# Changes to a minibinder against a bacterial ESX-1 secretion-associated protein

Target sequence: MAEHITVNPAQLSALSRSYQQISTRIDGLSTIVAAAPGSAELTSALPGSRIVPAASTTCGKWSESLLAACTNIDVIAQAADALAVSALAHEHDQSAALEKLSWSR

Starting binder, 94 residues: SDEEEDEEIKKKAAAVIKKNKAYIAALKKLGDSPELKKLVEALEEAVELLEELFDETDDSLKKLRKSSDNPKIRALIRTIKTATKNNIKNPAKV

Co-folded model of the target and the binder:
């Protein structure tokens, strides 16, 4: 029932906002992951361990992957927003054209 | 076919999620320190957001393909697929 969709400016804008919100949340987490387990903190908790270098490297790669994901998601959000704007402008032009056609006769 | 390609992307995305969950489970085995718990919690939230991203993408592609006779919608579909493949590829390189 509700699975039917007519793609319109409002739905494209909502899609863009959904991706933007996911991107913002992931960006926040990339900062937390990059910072939260400082080498000094992990060294204190796991002294003499080889875990600290491995964890530090892993956090860096996770943060890089999360930032790359944000970039890719932002491309989606921008494309959907641009299409929403274009579709809204087209909707207004069609209304104006129909109004002109009815008067020009 | 487009349905086969969409299912392949979904399958690869699920594999990325599974690999990241297994990595986090391995991290949990290293200890119970408060510092490690904070990292694990952040990574668990990140995986949940990646799951949400891939679920949103699956839903978006299904909805957009209903209007795929519009060339601008087809372009958006291609953009979403390219970005999703990049997201899958980047974690796989790690």
């Amino acid at each position: 029932m509700a699975e039917h969709i007519t793609v319109n400016p409002a739905q494209l804008s909502a899609l863009s906002r959904s991706y933007q919100q996911i991107s913002t949340r992931i960006d926040g987490l990339s900062t937390i992951v990059a910072a939260a387990p400082g080498s000094a903190e992990l060294t204190s908790a796991l002294p003499g361990s080889r875990i600290v270098p491995a964890a530090s490297t892993t956090c860096g790669k996770w943060s890089e992957s999360l930032l790359a994901a944000c970039t890719n998601i932002d491309v989606i959000a921008q494309a959907a927003d641009a299409l929403a704007v274009s579709a809204l402008a087209h909707e207004h032009d069609q209304s104006a054209a129909l109004e002109k056609l009815s008067w020009s006769r | 076919s487009d349905e086969e390609e969409d299912e392949e992307i979904k399958k690869k995305a699920a594999a990325v999620i599974k690999k990241n969950k297994a990595y986090i489970a391995a991290l949990k085995k290293l200890g119970d320190s408060p510092e490690l718990k904070k990292l694990v919690e952040a990574l668990e939230e990140a995986v949940e957001l990646l799951e949400e991203l891939f679920d949103e993408t699956d839903d978006s592609l299904k909805k957009l393909r209903k209007s795929s006779d519009n060339p601008k919608i087809r372009a958006l579909i291609r953009t979403i697929k390219t970005a999703t493949k990049n997201n899958i590829k980047n974690p796989a390189k790690v």

All structures were computer models, and the effects on binding were predicted from them rather than measured.

## Y to A at position 23, L to A at 49, E to D at 52

The predicted outcome was no real change in binding, so the starting binder remained the parent sequence. On the binder's first helix, A23 gave up a hydrogen bond and packing with target T58. On the second, A49 kept target I26 but lost R25 and L29, while the shorter D52 preserved the salt bridge to target R25.

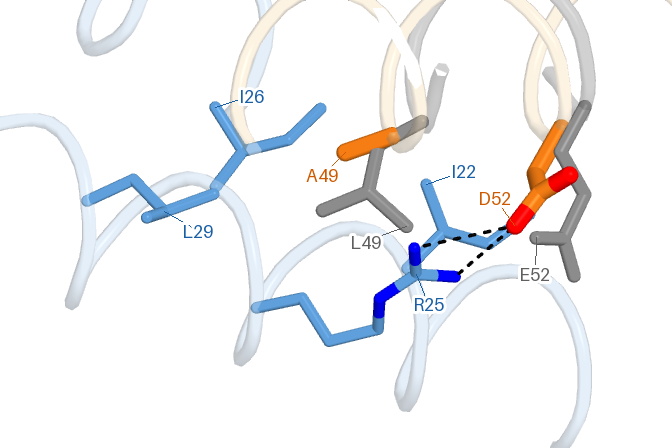
L to A at 49 and E to D at 52 near target I22, R25, I26 and L29, with old side chains gray, new ones orange and target residues blue. Each close-up shows one of several predicted models, with close polar atoms joined by dashes; the text follows the consensus of the predictions, so the two can differ.

## L to E at position 49, E to S at 56

This mutant was predicted to engage the target far less strongly than the parent sequence, and it had no reliable placement. L49 had rested on target R25, I26 and L29, and E56 on target Y19 and I22. A charge on that largely nonpolar patch may have been costly, as may the shorter side chain at 56.

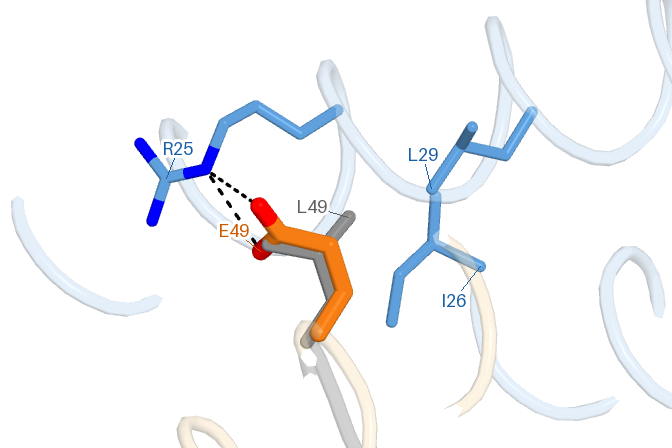
L to E at 49, with target R25, I26 and L29.

## E to K at position 35, L to F at 43

Against the parent sequence, predicted binding was a tie. E35 had only grazed the target, whereas K35 packed against target P37 and formed a salt bridge with E41. F43 extended the leucine's contact with target W62 to V33 and C59. These additions on the second helix brought no evident benefit and were not kept.

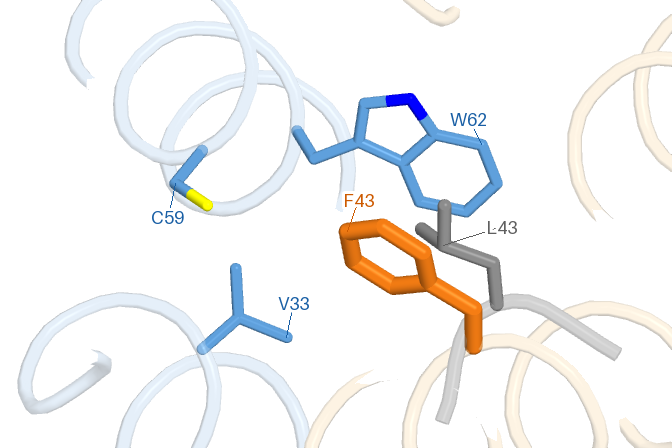
L to F at 43, with target V33, C59 and W62.

## E to D at position 35, E to I at 45, I to F at 80

In the modelled complex, this mutant bound less favorably than the parent sequence. D35 sat near the like charge of target E41, and I45 kept the contact with target L29. On the third helix, F80 reached beyond target I76 to L15 and Y19. Binder E52 lost its salt bridge, and L49 and E56 lost some packing. Repulsion or displacement by the bulky ring could have been responsible.

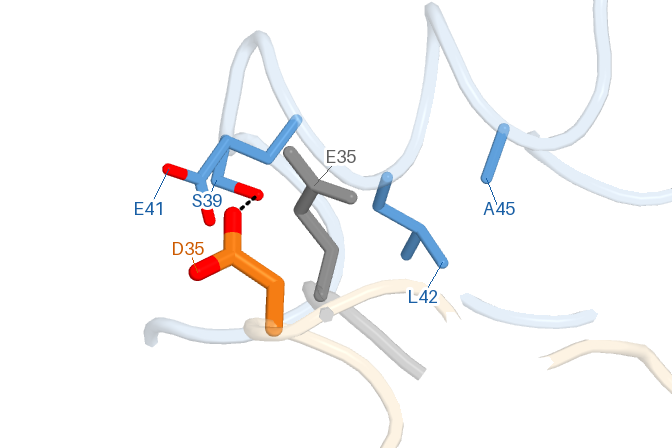
E to D at 35, with target S39, E41, L42 and A45.

## L to Q at position 76, I to T at 80

Were the binder to take on these changes, the expected result would be a large loss of binding. No dependable arrangement of the complex emerged. Binder L76 had covered target A79, A80 and L83, and binder I80 had met target I76. Polar replacements probably suited this hydrophobic stretch poorly, though neither was tested alone.

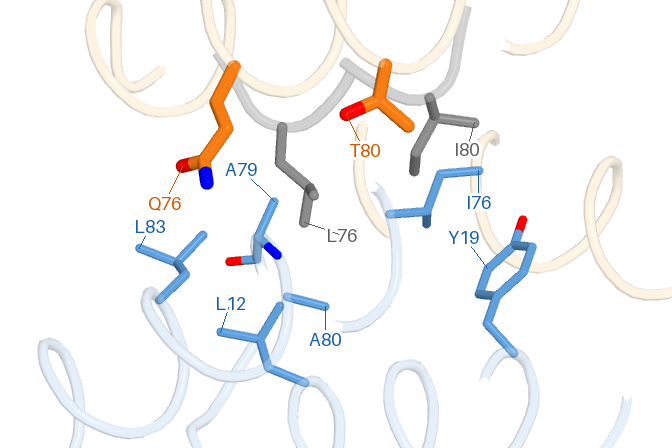
L to Q at 76 and I to T at 80, laid onto the parent's pose, with target L12, Y19, I76, A79, A80 and L83.

## E to D at position 35, L to Q at 64

With the parent sequence as the baseline, predicted affinity stayed about level. D35 now lay against target S39, so aspartate here was not always harmful. Q64 left target V7 and L15 and only brushed L12. New packing of binder L39 on target V33 and A36 may have compensated. The parent was retained.

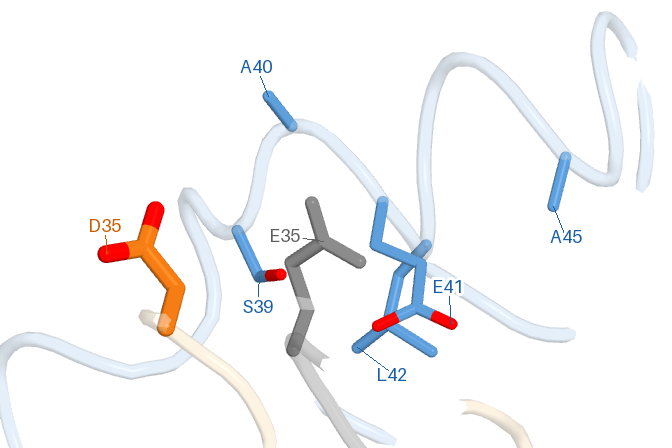
E to D at 35, with target S39, E41 and L42.

## N to K at position 20, V to N at 94

The predicted outcome was a gain in binding, and this mutant became the parent sequence. K20 lay on target W62, as N20 had, while the terminal N94 had less contact with target K61 than the valine. Neither explained the gain directly. Elsewhere, binder Y23 lost its hydrogen bond, but I24, L50 and A92 picked up target W62, L66 and K61 respectively, suggesting a closer overall fit.

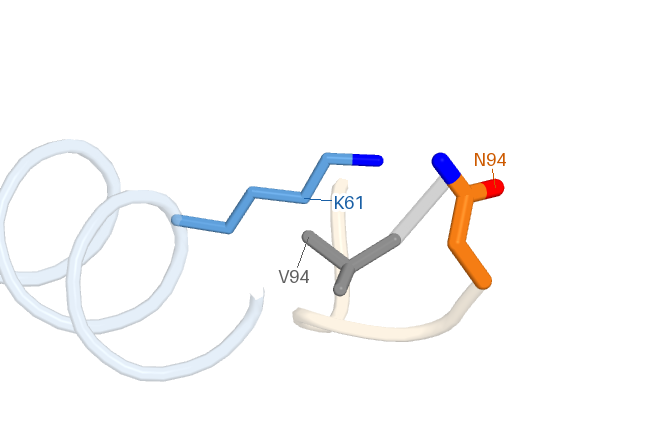
V to N at 94 beside target K61, with the old binder laid onto the new pose.

## E to A at position 35, K to Q at 72, N to I at 87

This mutant was predicted to engage the target more strongly than the parent sequence and replaced it. A35 left target P37 and lightly touched L42. Q72 stayed on target L83 but dropped a hydrogen bond to S86. I87 still packed against target A69 and N72, while binder N86 took over its hydrogen bond to N72. More nonpolar surface at 87 plausibly helped, as might removing an acid near target E41.

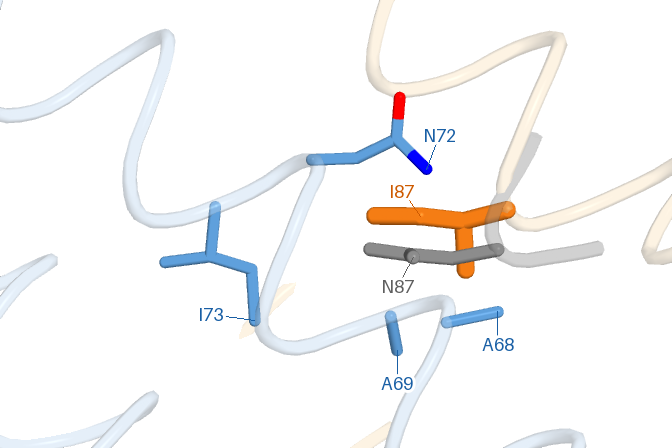
N to I at 87, with target A68, A69, N72 and I73.

## Y to F at position 23, L to I at 36, Q to R at 72

Predicted binding was even with the parent sequence, which stayed in place. F23 kept the ring against target T58 and W62, suggesting that the hydroxyl was dispensable. I36 traded a slight contact with target L42 for packing on target L46, and R72 restored the hydrogen bond to target S86.

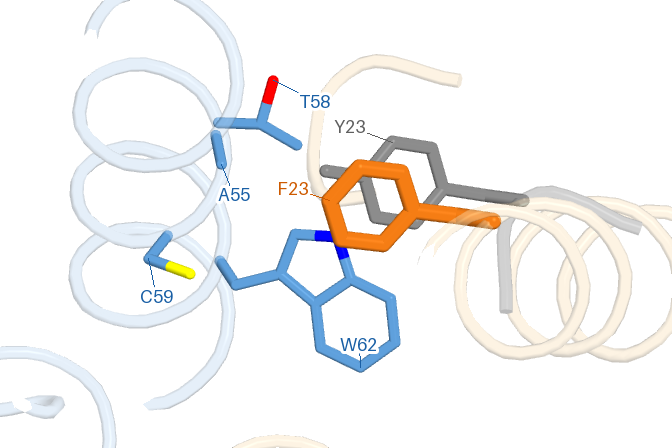
Y to F at 23, with target T58, C59 and W62.

## L to M at position 49, P to H at 91

In the model, this mutant bound more favorably than the parent sequence, and both changes were carried forward. The flexible M49 added target I22 to the leucine's contacts with R25, I26 and L29. P91 had made no consistent contact, but H91 packed against target S65 and L66 and hydrogen-bonded to the S65 backbone. Binder N94 also gained hydrogen bonds to target S65 and the K61 backbone. Fuller packing, a better anchored end of the third helix, or both could explain the gain.

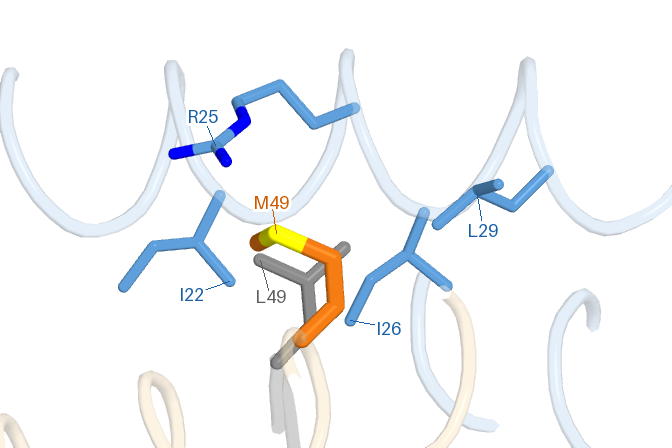
L to M at 49, with target I22, R25, I26 and L29.

## S to L at position 33, L to D at 64, I to F at 87

Adopting these changes would be expected to weaken binding greatly. The loop residue L33 reached target L46, and F87 added target I73 to A69 and N72. However, D64 lost target V7 and L15, binder S60 also left L15, and H91 lost its hydrogen bond. Since glutamine had been tolerated at 64, charge beside nonpolar residues was a likelier cause than losing leucine itself. The ring at 87 may also have disturbed H91.

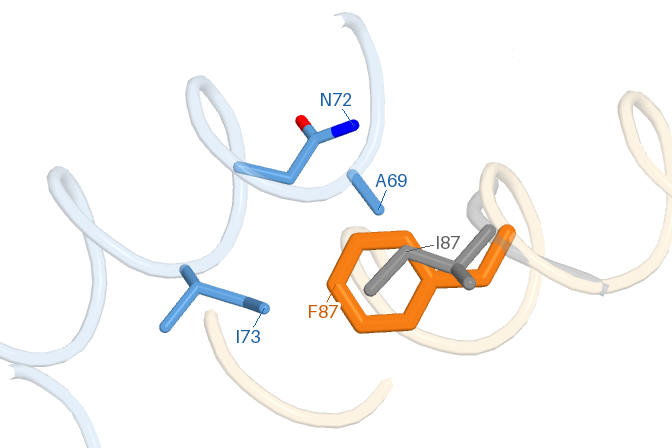
I to F at 87, with target A69, N72 and I73.

## E to G at position 45, L to F at 64

These changes held predicted affinity near that of the parent sequence and were not kept. G45 gave up most of the contact with target L29. F64 retained target L15 and exchanged V7 for L12, so this nonpolar site appeared to accommodate a ring.

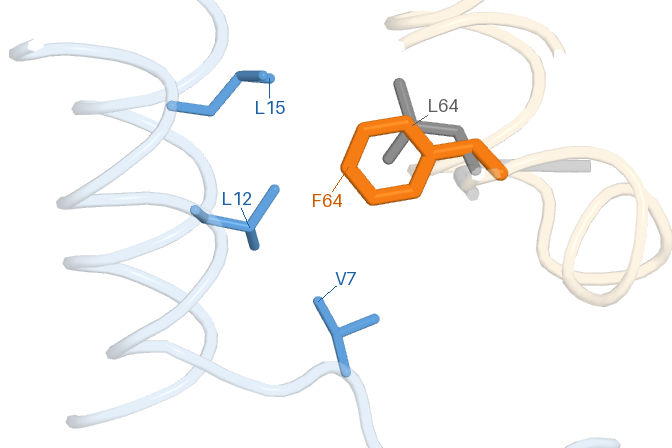
L to F at 64, with target V7, L12 and L15.

## E to G at position 45, T to V at 57

The predicted outcome was essentially unchanged binding. G45 again only skimmed target L29. V57, shaped like threonine but lacking its hydroxyl, packed against target Y19 instead of hydrogen-bonding to it. Binder S60 supplied that bond, perhaps offsetting the loss. The parent sequence stood.

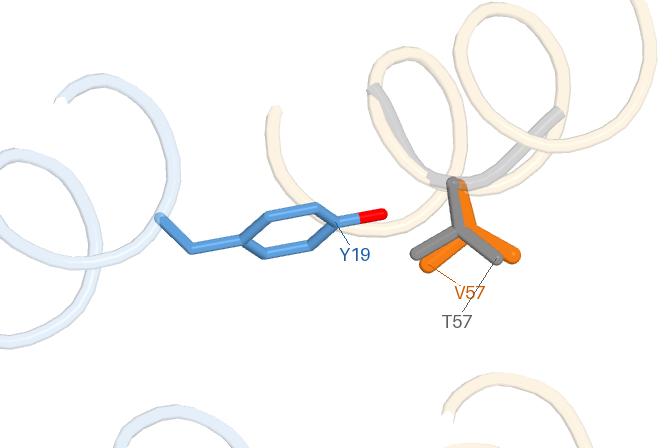
T to V at 57, with target Y19.

## E to L at position 56, A to N at 83

This mutant was predicted to engage the target about as strongly as the parent sequence and was set aside. L56 lost a hydrogen bond to target S18 but packed across L15, S18, Y19 and I22. N83 added packing on target V75 and a hydrogen bond to N72, while binder N86 lost its own bond to N72. The exchanges seemed to cancel.

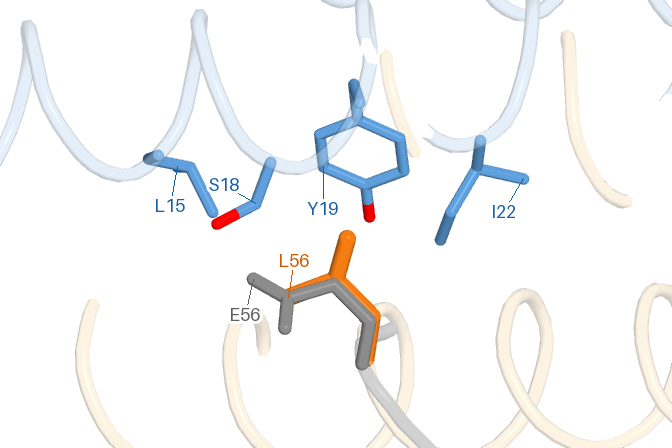
E to L at 56, with target L15, S18, Y19 and I22.

## K to Y at position 20, L to P at 30

The predicted comparison was a draw, leaving the parent sequence unchanged. Y20 rested on target W62, as the lysine had. P30 lost target I51 and put a helix-disfavoring residue in the first helix, yet the pair carried no apparent cost.

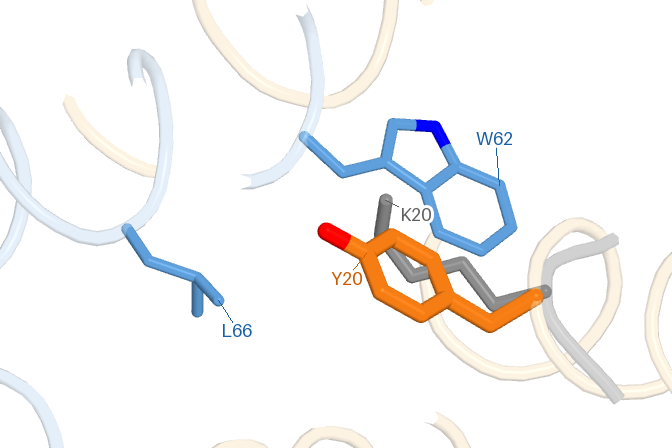
K to Y at 20, with target W62 and L66.

## L to F at position 36, E to R at 52

The modelled mutant bound about as favorably as the parent sequence and did not replace it. F36 added target L46 to L42. R52 lost the salt bridge with target R25 and lay against I22. Binder E45 paired with R25 instead, which may have made the charge reversal tolerable.

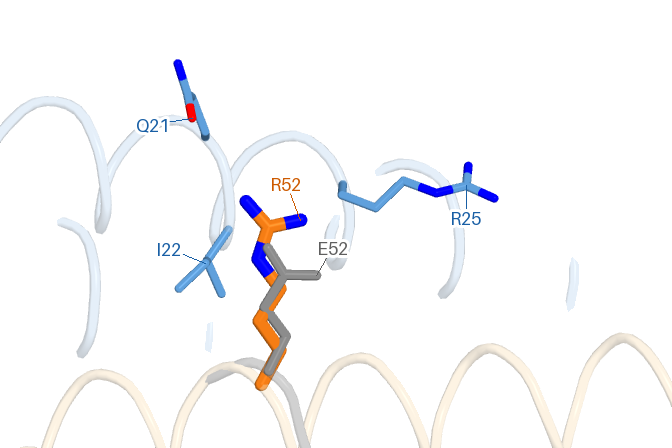
E to R at 52, with target Q21, I22 and R25.

## A to G at position 42, I to L at 73

Were these changes adopted, binding would be expected to stay about the same, so the parent sequence was kept. Like the alanine, G42 only brushed target I32 and V33. L73 held target V7 and added L83, a conservative exchange between hydrophobic side chains.

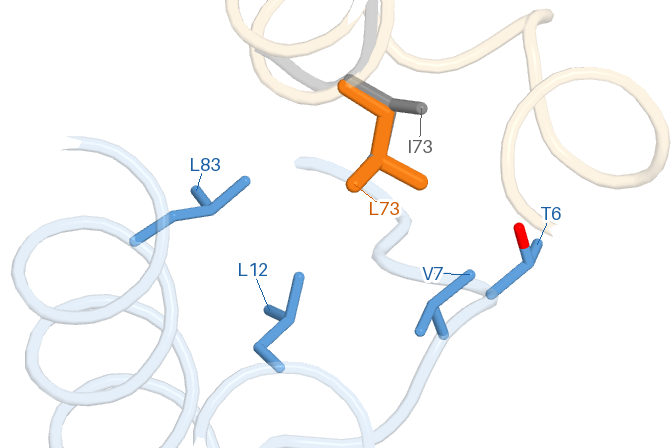
I to L at 73, with target V7, L12 and L83.

## L to V at position 43, E to K at 45

Predicted affinity remained at the parent sequence's baseline, and neither change was kept. The shorter V43 retained target W62 but lost V33 and C59. K45 lay on target L29 as the glutamate had, suggesting that this contact relied on the side chain's carbons more than its charge.

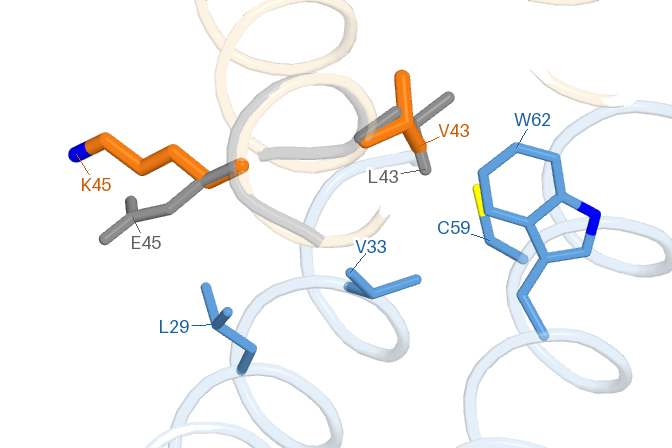
L to V at 43 and E to K at 45, with target L29, V33, C59 and W62.

## K to A at position 20, L to Y at 30, A to L at 46

The predicted outcome was no appreciable shift in binding. A20 nearly lost target W62, and Y30 kept target I51. Binder L46 spread from target W62 to V33 and L66, but binder I24 and V47 lost W62 and L43 lost V33. The larger residue seemed mainly to redistribute packing.

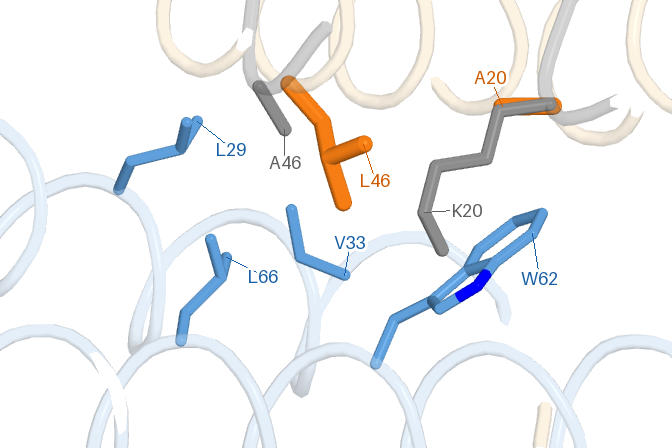
A to L at 46 and K to A at 20, with target L29, V33, W62 and L66.

## The resulting design

The best design carried K20, A35, M49, Q72, I87, H91 and N94. It had a confidently modelled interface and was predicted to bind far better than the starting binder.

Final sequence: SDEEEDEEIKKKAAAVIKKKKAYIAALKKLGDSPALKKLVEALEEAVEMLEELFDETDDSLKKLRKSSDNPQIRALIRTIKTATKNIIKNHAKN

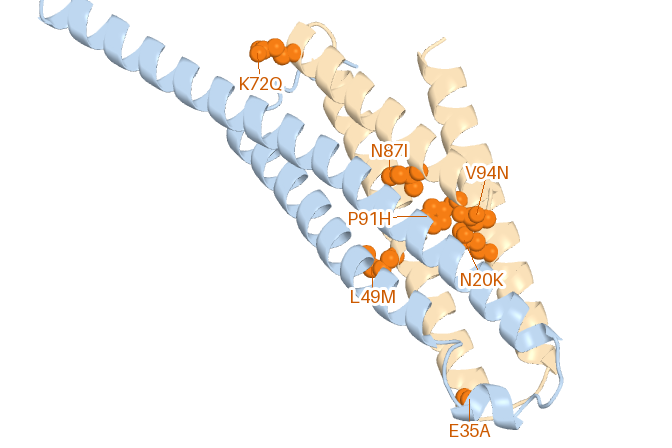
The final complex, with the target pale blue, the binder pale orange and the changed side chains as orange spheres.

## What the target wanted from a binder

The predictions favored broad nonpolar coverage by the second and third helices. Binder M49 and L53 covered the patch around target I22, while binder L43, A46 and V47 met target W62. Hydrophobic residues at binder positions 73, 76, 80 and 87 followed the target from V7 and L83 to A69. Polar groups at binder positions 86, 91 and 94 supplied hydrogen bonds to target N72, S65 and K61. Target R25 usually paired with an acid, at either 52 or 45, and binder positions 20, 23, 30 and 45 accepted varied side chains.

The predictions argued against E49 with S56, Q76 with T80, D64 with L33 and F87, and, less strongly, F80 with D35 and I45. Because every change came in a group, individual causes remained uncertain. The likeliest lesson was to keep charged and polar groups off the nonpolar patches and to be wary of large rings at 80 and 87.